Mutations in a nanobody designed against a nucleoside phosphorylase

The target is pyrimidine/purine nucleoside phosphorylase from Hydrogenovibrio crunogenus.

Target sequence: MSQFENVTVVKAANVYYDGKVSSRTVLFADGSKKTLGLLLPGEYEFGTEAAEIMEMLAGDVDVLLPGETKWQSLSAGESFNVPANSKFGINVKTVADYCCSYID

Starting nanobody, numbered sequentially along the chain: EVQLVESGGRLVRTGGSLRLSCAASGFIPGIFVMGWFRQAPGKEREVVAAIILPLGETTHASFVKGRFTISRDNAKNTVYLQMNSLKPEDTAVYYCAASLVYRPGREDAYSYWGQGTQVTVSS

This is the structural model for those sequences.
Amino acid sequence: MSQFENVTVVKAANVYYDGKVSSRTVLFADGSKKTLGLLLPGEYEFGTEAAEIMEMLAGDVDVLLPGETKWQSLSAGESFNVPANSKFGINVKTVADYCCSYID
Amino acid sequence: EVQLVESGGRLVRTGGSLRLSCAASGFIPGIFVMGWFRQAPGKEREVVAAIILPLGETTHASFVKGRFTISRDNAKNTVYLQMNSLKPEDTAVYYCAASLVYRPGREDAYSYWGQGTQVTVSS
Repeated sequence: MSQFENVTVVKAANVYYDGKVSSRTVLFADGSKKTLGLLLPGEYEFGTEAAEIMEMLAGDVDVLLPGETKWQSLSAGESFNVPANSKFGINVKTVADYCCSYID
Repeated sequence: EVQLVESGGRLVRTGGSLRLSCAASGFIPGIFVMGWFRQAPGKEREVVAAIILPLGETTHASFVKGRFTISRDNAKNTVYLQMNSLKPEDTAVYYCAASLVYRPGREDAYSYWGQGTQVTVSS
């Protein structure tokens, strides 16, 4: 069972696309942060400031990574990396659950 | 487009050591995982070791645990396979591979492959 212990959770949600994408920020003692989020079915584009690691916890998605022309299908247990200062596309086919790690 | 070039394969004696190198070029910031695979004559290609580049986490196949170590040099975009205590059954072509995504349990998901480097372990 995967879980975080002894963390701070920011009460305010991060909300995007009229609520179709939402997350909560989790802060760790070492100063790092992650977000735990849910994506409803739909097509989205997100930009990055810091590099991000997206870990899929549930659901089926297709992702279009920076510099790529082909979409890649991912599901639970699979991850992708998005470089800093870039954009990626994500097509959510079934309700998806994720953990995003921010790499300083 | 990512390009991978392996080097370091050669003939070595049983019990010997060898280090393979894989230099990556092209779109390096998007590479999430790199791995070493091997294919002996008449056998299927099998994963030897992998490294998750953003985090530095490594995995090794059970048949090489304690003998082979994957590592990287961030400054040169190079991944290494240190091979110790070599056995004749380690004889194979060793391939470097890379992927923009990490799919545990799906080794066929790597998108970029090198040409391979031959390792031969003599009795």

All structures and effects on binding are computational predictions, not measurements.

Round 1 introduces F32→L + P54→S + V101→S, one mutation in each binding loop (CDR1, CDR2 and CDR3, respectively). Binder F32 initially rests against target I53, S79, F80 and N81, P54 against target I53, and V101 against target Q72 and L74. Predicted binding is greatly reduced, and the starting design remains the incumbent, the best so far. The variant cannot be placed reliably on the target. Lost hydrophobic packing is a plausible cause, but no single mutation can be blamed.

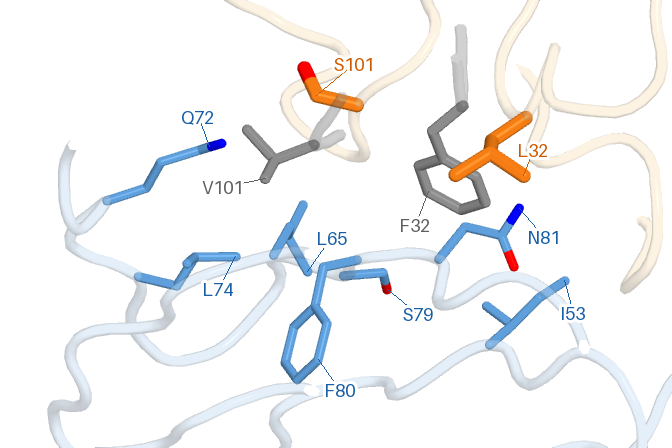
F32→L and V101→S, with old side chains in gray, new ones in orange and target residues, including I53, Q72, L74 and F80, in blue. Throughout, dashed lines are the polar contacts of just the one model drawn; a bond that most other predictions lack is treated as absent in the text.

Round 2 tests F32→G, removing the ring that lies on target I53, S79, F80 and N81. The variant scores below the incumbent and is discarded. Its binding geometry is uncertain; glycine probably leaves these strand residues uncovered and loosens CDR1.

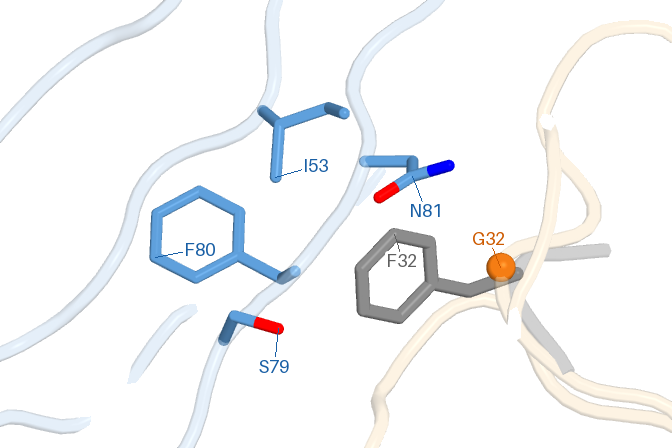
F32→G beside target I53, S79, F80 and N81.

Round 3 combines G30→N + V33→I + P54→A. Binder G30 only grazes target N81 and P83, V33 has no persistent contact, and P54 leans on target I53. Predicted binding is greatly improved, and all three mutations are carried forward. N30 lies against target L65 and hydrogen-bonds to E68 and the backbone of P66. I33 still makes no lasting contact, A54 just brushes target I53 and I103, and binder Y102 gains packing on target S79. The asparagine amide's fit to the target's L65–E68 loop is the likeliest explanation, although this round does not isolate it.

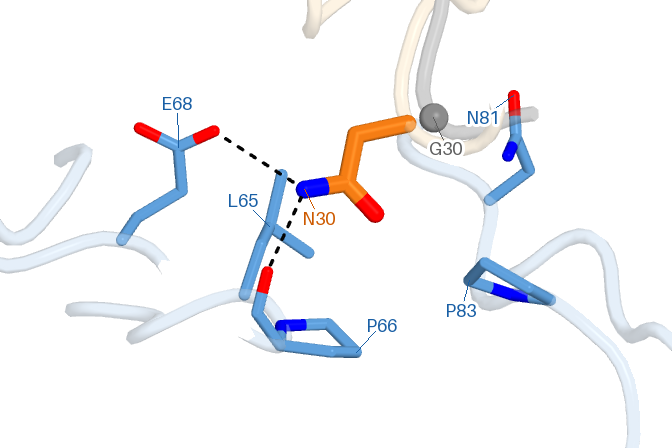
G30→N with target L65, P66, E68, N81 and P83.

In round 4, Y102→L replaces a CDR3 residue that both rests on target S79 and pairs with it through a main-chain hydrogen bond. Predicted binding is essentially unchanged, so tyrosine stays. Leucine loses the packing but keeps the bond, suggesting that the backbone matters more here than the ring.

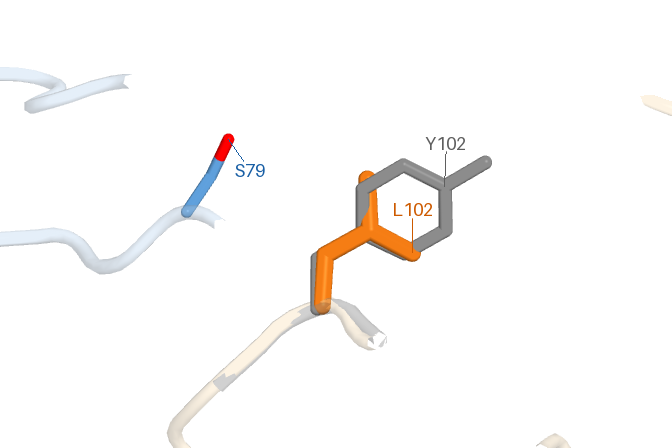
Y102→L next to target S79.

Round 5 makes N30→S, shortening the side chain that engages target L65, P66 and E68. The variant scores about level with the incumbent and is not adopted. Serine retains only the L65 contact, and binder P29 loses its backbone hydrogen bond to target N81. Meanwhile target E68 gains packing from binder I28 and a hydrogen bond from binder Y112, which may compensate.

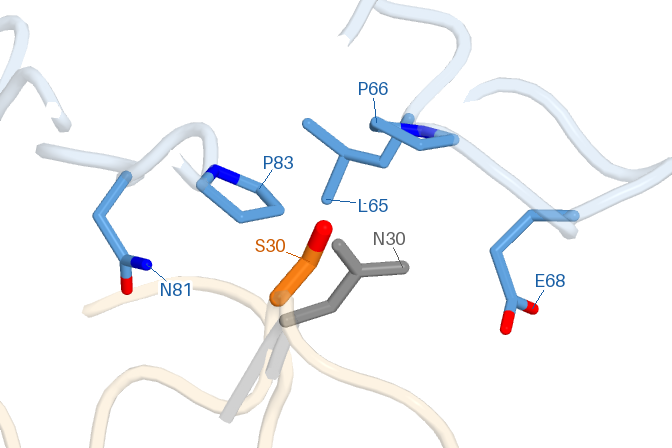
N30→S near target L65, P66 and E68.

Round 6 applies P29→A in CDR1, where proline sits against target P83 and makes a backbone hydrogen bond to target N81. The mutation is computed to be favorable and joins the incumbent. Alanine touches both residues only lightly, but binder F27 now also reaches target G67 and E68. Releasing proline's backbone constraint may let CDR1 settle better against the target loop.

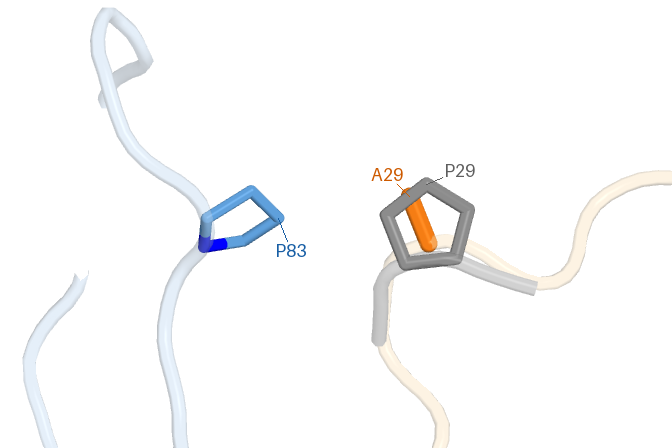
P29→A beside target P83.

In round 7, Y102→E replaces the tyrosine that rests on and bonds to target S79. This is expected to hurt binding and is not kept. The main-chain bond survives, but the packing on S79 goes, as does that of binder P104 on target G77. Since leucine gives up the same S79 packing without penalty, the likelier cost is the negative charge, perhaps because target E78 is nearby.

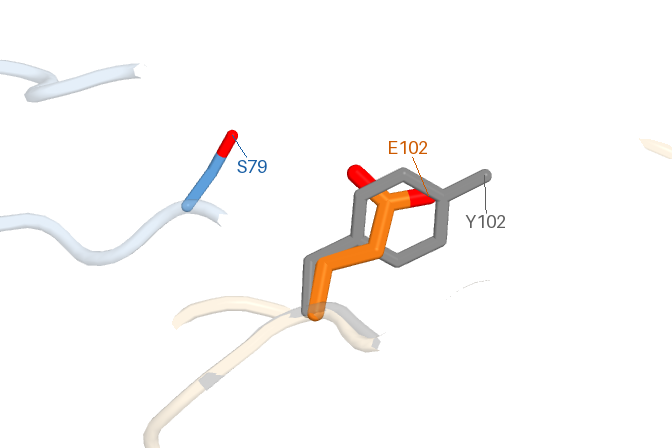
Y102→E next to target S79.

Round 8 tries V101→H at the valine nestled against target Q72 and L74. The variant scores far below the incumbent and is dropped. No dependable bound arrangement emerges, but the larger, more polar imidazole may fit poorly at a site suited to a compact aliphatic group.

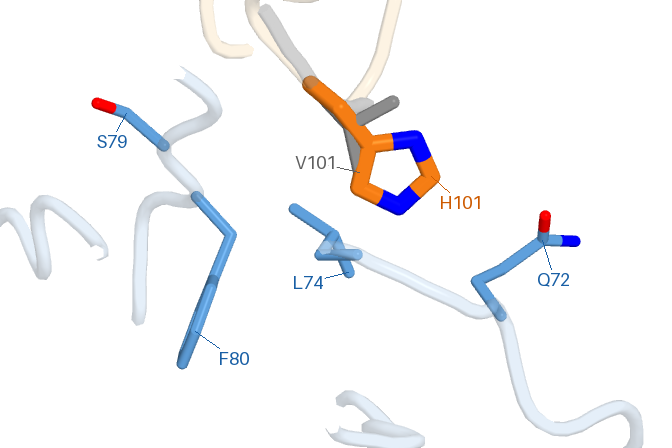
V101→H with target Q72, L74, S79 and F80.

Round 9 repeats Y102→L, now with A29 present, again removing the ring that contacts target S79. The computed effect is roughly neutral, and the incumbent stands. Leucine preserves the main-chain pairing, consistent with a dispensable ring. Binder N30 gains a backbone hydrogen bond to target N81, while binder E1 approaches the like-charged target E68.

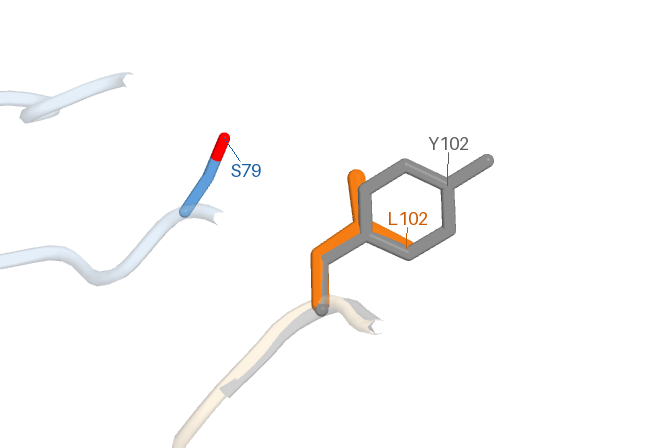
Y102→L and target S79.

Round 10 brings together N30→G + I31→L + Y102→W. Beforehand, N30 engages target L65, P66 and E68, I31 skims target N81, and Y102 pairs with target S79. The combination is computed to be strongly unfavorable and is rejected. G30 merely grazes target N81 and P83, whereas L31 and W102 keep their predecessors' contacts. Binder F27, V101 and P104 lose their packing on target E68, Q72 and G77, respectively, although binder R106 gains a salt bridge to target E78 and Y112 a hydrogen bond to target E68. Losing the asparagine is a plausible cause, in line with round 3, but the other mutations may contribute.

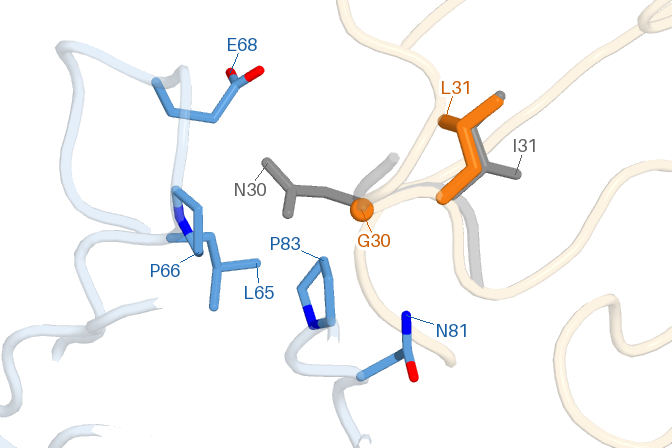
N30→G and I31→L with target L65, P66, E68, N81 and P83.

Round 11 examines F32→L alone, on the patch formed by target I53, S79, F80 and N81. Predicted binding is reduced, so phenylalanine is retained. Leucine reaches the same residues, and binder A29 gains contacts with target N81 and P83, but packing is lost between binder F27 and target E68 and between binder P104 and target E78. The shorter, branched side chain may fill the patch less well and shift the loops.

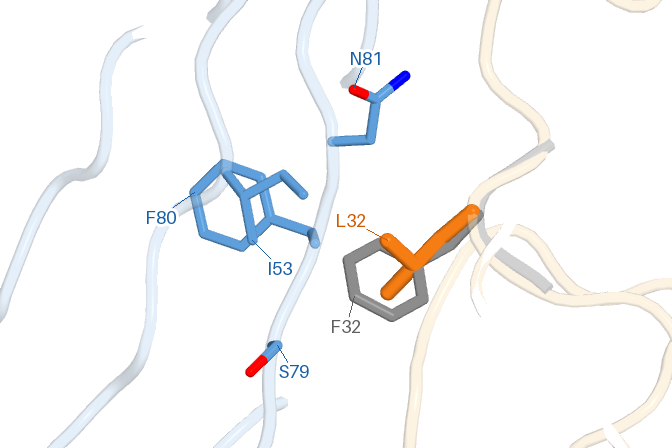
F32→L against target I53, S79, F80 and N81.

With F32→Q, round 12 exchanges the ring on that same patch for an amide. The mutation is expected to hurt binding severely and is set aside. Glutamine hydrogen-bonds to target S79 and N81 but packs only against N81. Binder L55 also leaves target I53, and N30 loses its bond to target E68. The new polar contacts, including a salt bridge from binder R106 to target E78, apparently cannot replace hydrophobic cover over I53 and F80.

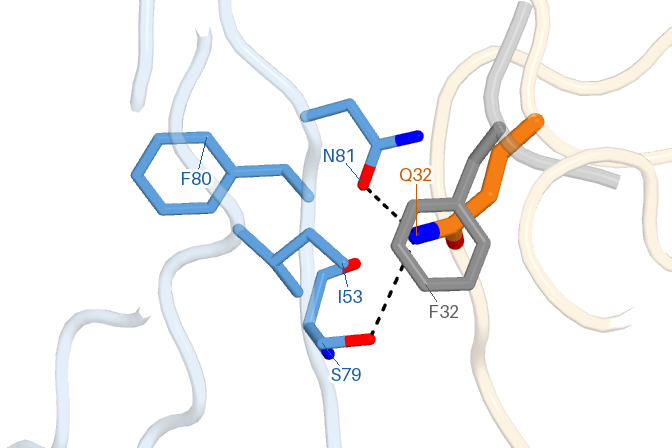
F32→Q with target I53, S79, F80 and N81.

Round 13 substitutes F32→M, again at the ring covering target I53, S79, F80 and N81. The variant scores slightly above the incumbent and replaces it. Methionine keeps all these contacts, and binder A29 gains a backbone hydrogen bond to target N81. Because that bond also appears with leucine, the small advantage more likely reflects how a flexible, unbranched hydrophobic chain conforms to the surface.

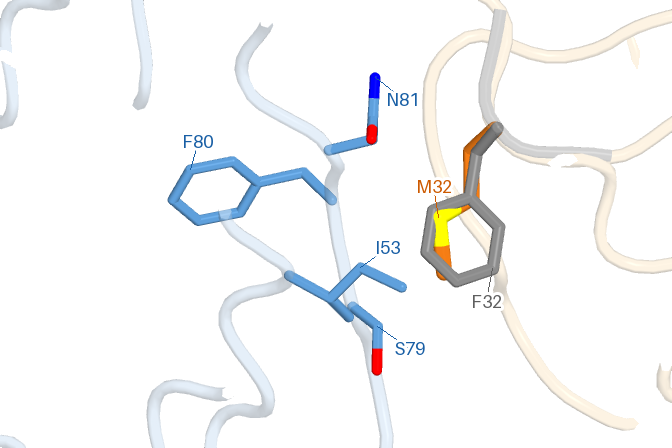
F32→M against target I53, S79, F80 and N81.

Round 14 returns to N30→S, with asparagine still touching target L65 and bonded to P66 and E68. This time predicted binding is reduced, and N30 stays. Serine again holds only L65, while binder A29 gains packing on target P83. The substitute contacts to target E68 gained in round 5 do not appear, which may explain why the lost hydrogen bonds now matter.

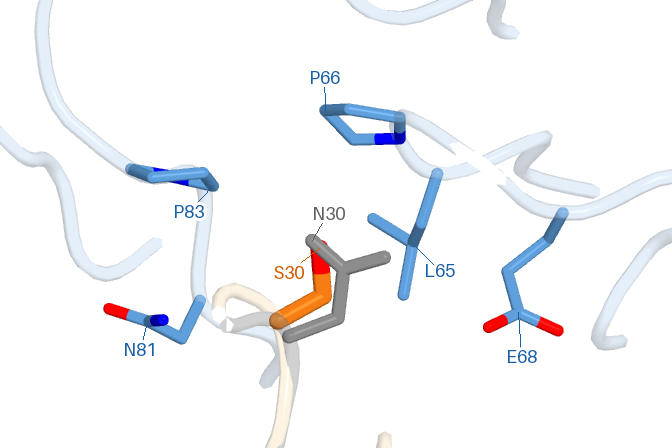
N30→S with target L65, P66 and E68.

In round 15, V101→N puts an amide in place of the valine on target Q72 and L74. It is computed to be highly unfavorable and is not retained. Asparagine hydrogen-bonds to Q72 and still meets L74, but binder R103 loses its salt bridge to target E78, and P104 its packing on target G77 and E78. A polar group is probably costly to bury here and may displace the adjoining stretch of CDR3.

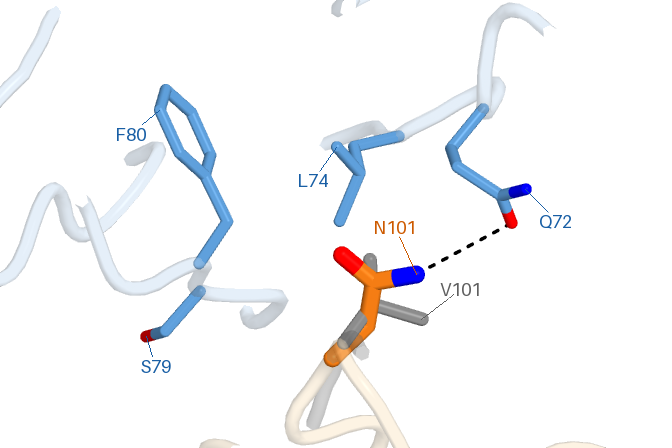
V101→N with target Q72, L74, S79 and F80.

Round 16 makes A54→T in CDR2, where alanine has only glancing contact with target I53 and N81. The variant scores below the incumbent and is discarded. Threonine likewise skims these residues, along with target I103. Binder M32 loses packing on target S79, P104 loses it on target G77, and backbone hydrogen bonding to target N81 passes from binder A29 to M32. The branched side chain may nudge its neighbors, though its own contacts do not explain the result.

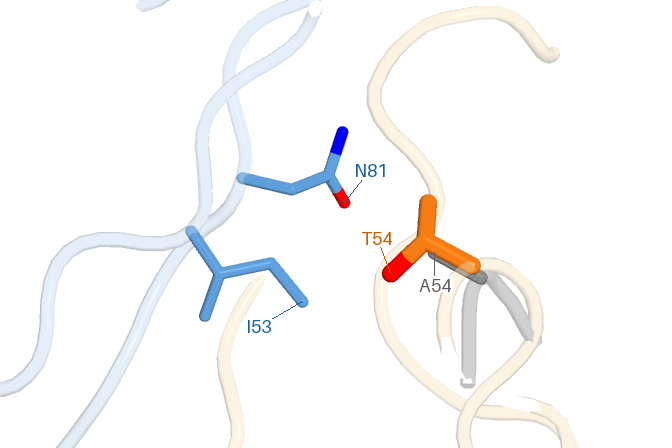
A54→T near target I53 and N81.

The best design is the incumbent from round 13, carrying P29→A + G30→N + F32→M + V33→I + P54→A. Its predicted binding is greatly improved over the start, and its interface is modelled with confidence.

Final sequence: EVQLVESGGRLVRTGGSLRLSCAASGFIANIMIMGWFRQAPGKEREVVAAIILALGETTHASFVKGRFTISRDNAKNTVYLQMNSLKPEDTAVYYCAASLVYRPGREDAYSYWGQGTQVTVSS

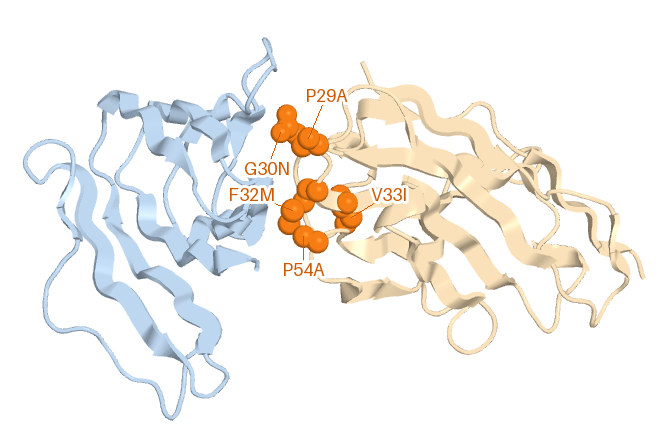
The final complex, with the target in pale blue, the binder in pale orange and side chains that differ from the start as orange spheres.

The predictions favor a binder that holds this target mainly through CDR1 and CDR3. In CDR1, position 32 needs a sizeable hydrophobic side chain over target I53 and S79–N81, with methionine slightly ahead of phenylalanine. Asparagine is the most dependable choice at 30 for bonding to the target's L65–E68 loop, on which binder F27 also rests, and alanine is preferred to proline at 29. In CDR3, compact, nonpolar V101 suits target Q72 and L74, while position 102 pairs with target S79 through its backbone and accepts tyrosine or leucine. Binder L55, L100, R103 and P104 complete the interface, with R103 salt-bridged to target E78, but their preferences are untested. The predictions argue against glycine, leucine or glutamine at 32, polar residues at 101, glutamate at 102 and threonine in place of alanine at 54, and especially against trading hydrophobic packing at 32 or 101 for new hydrogen bonds.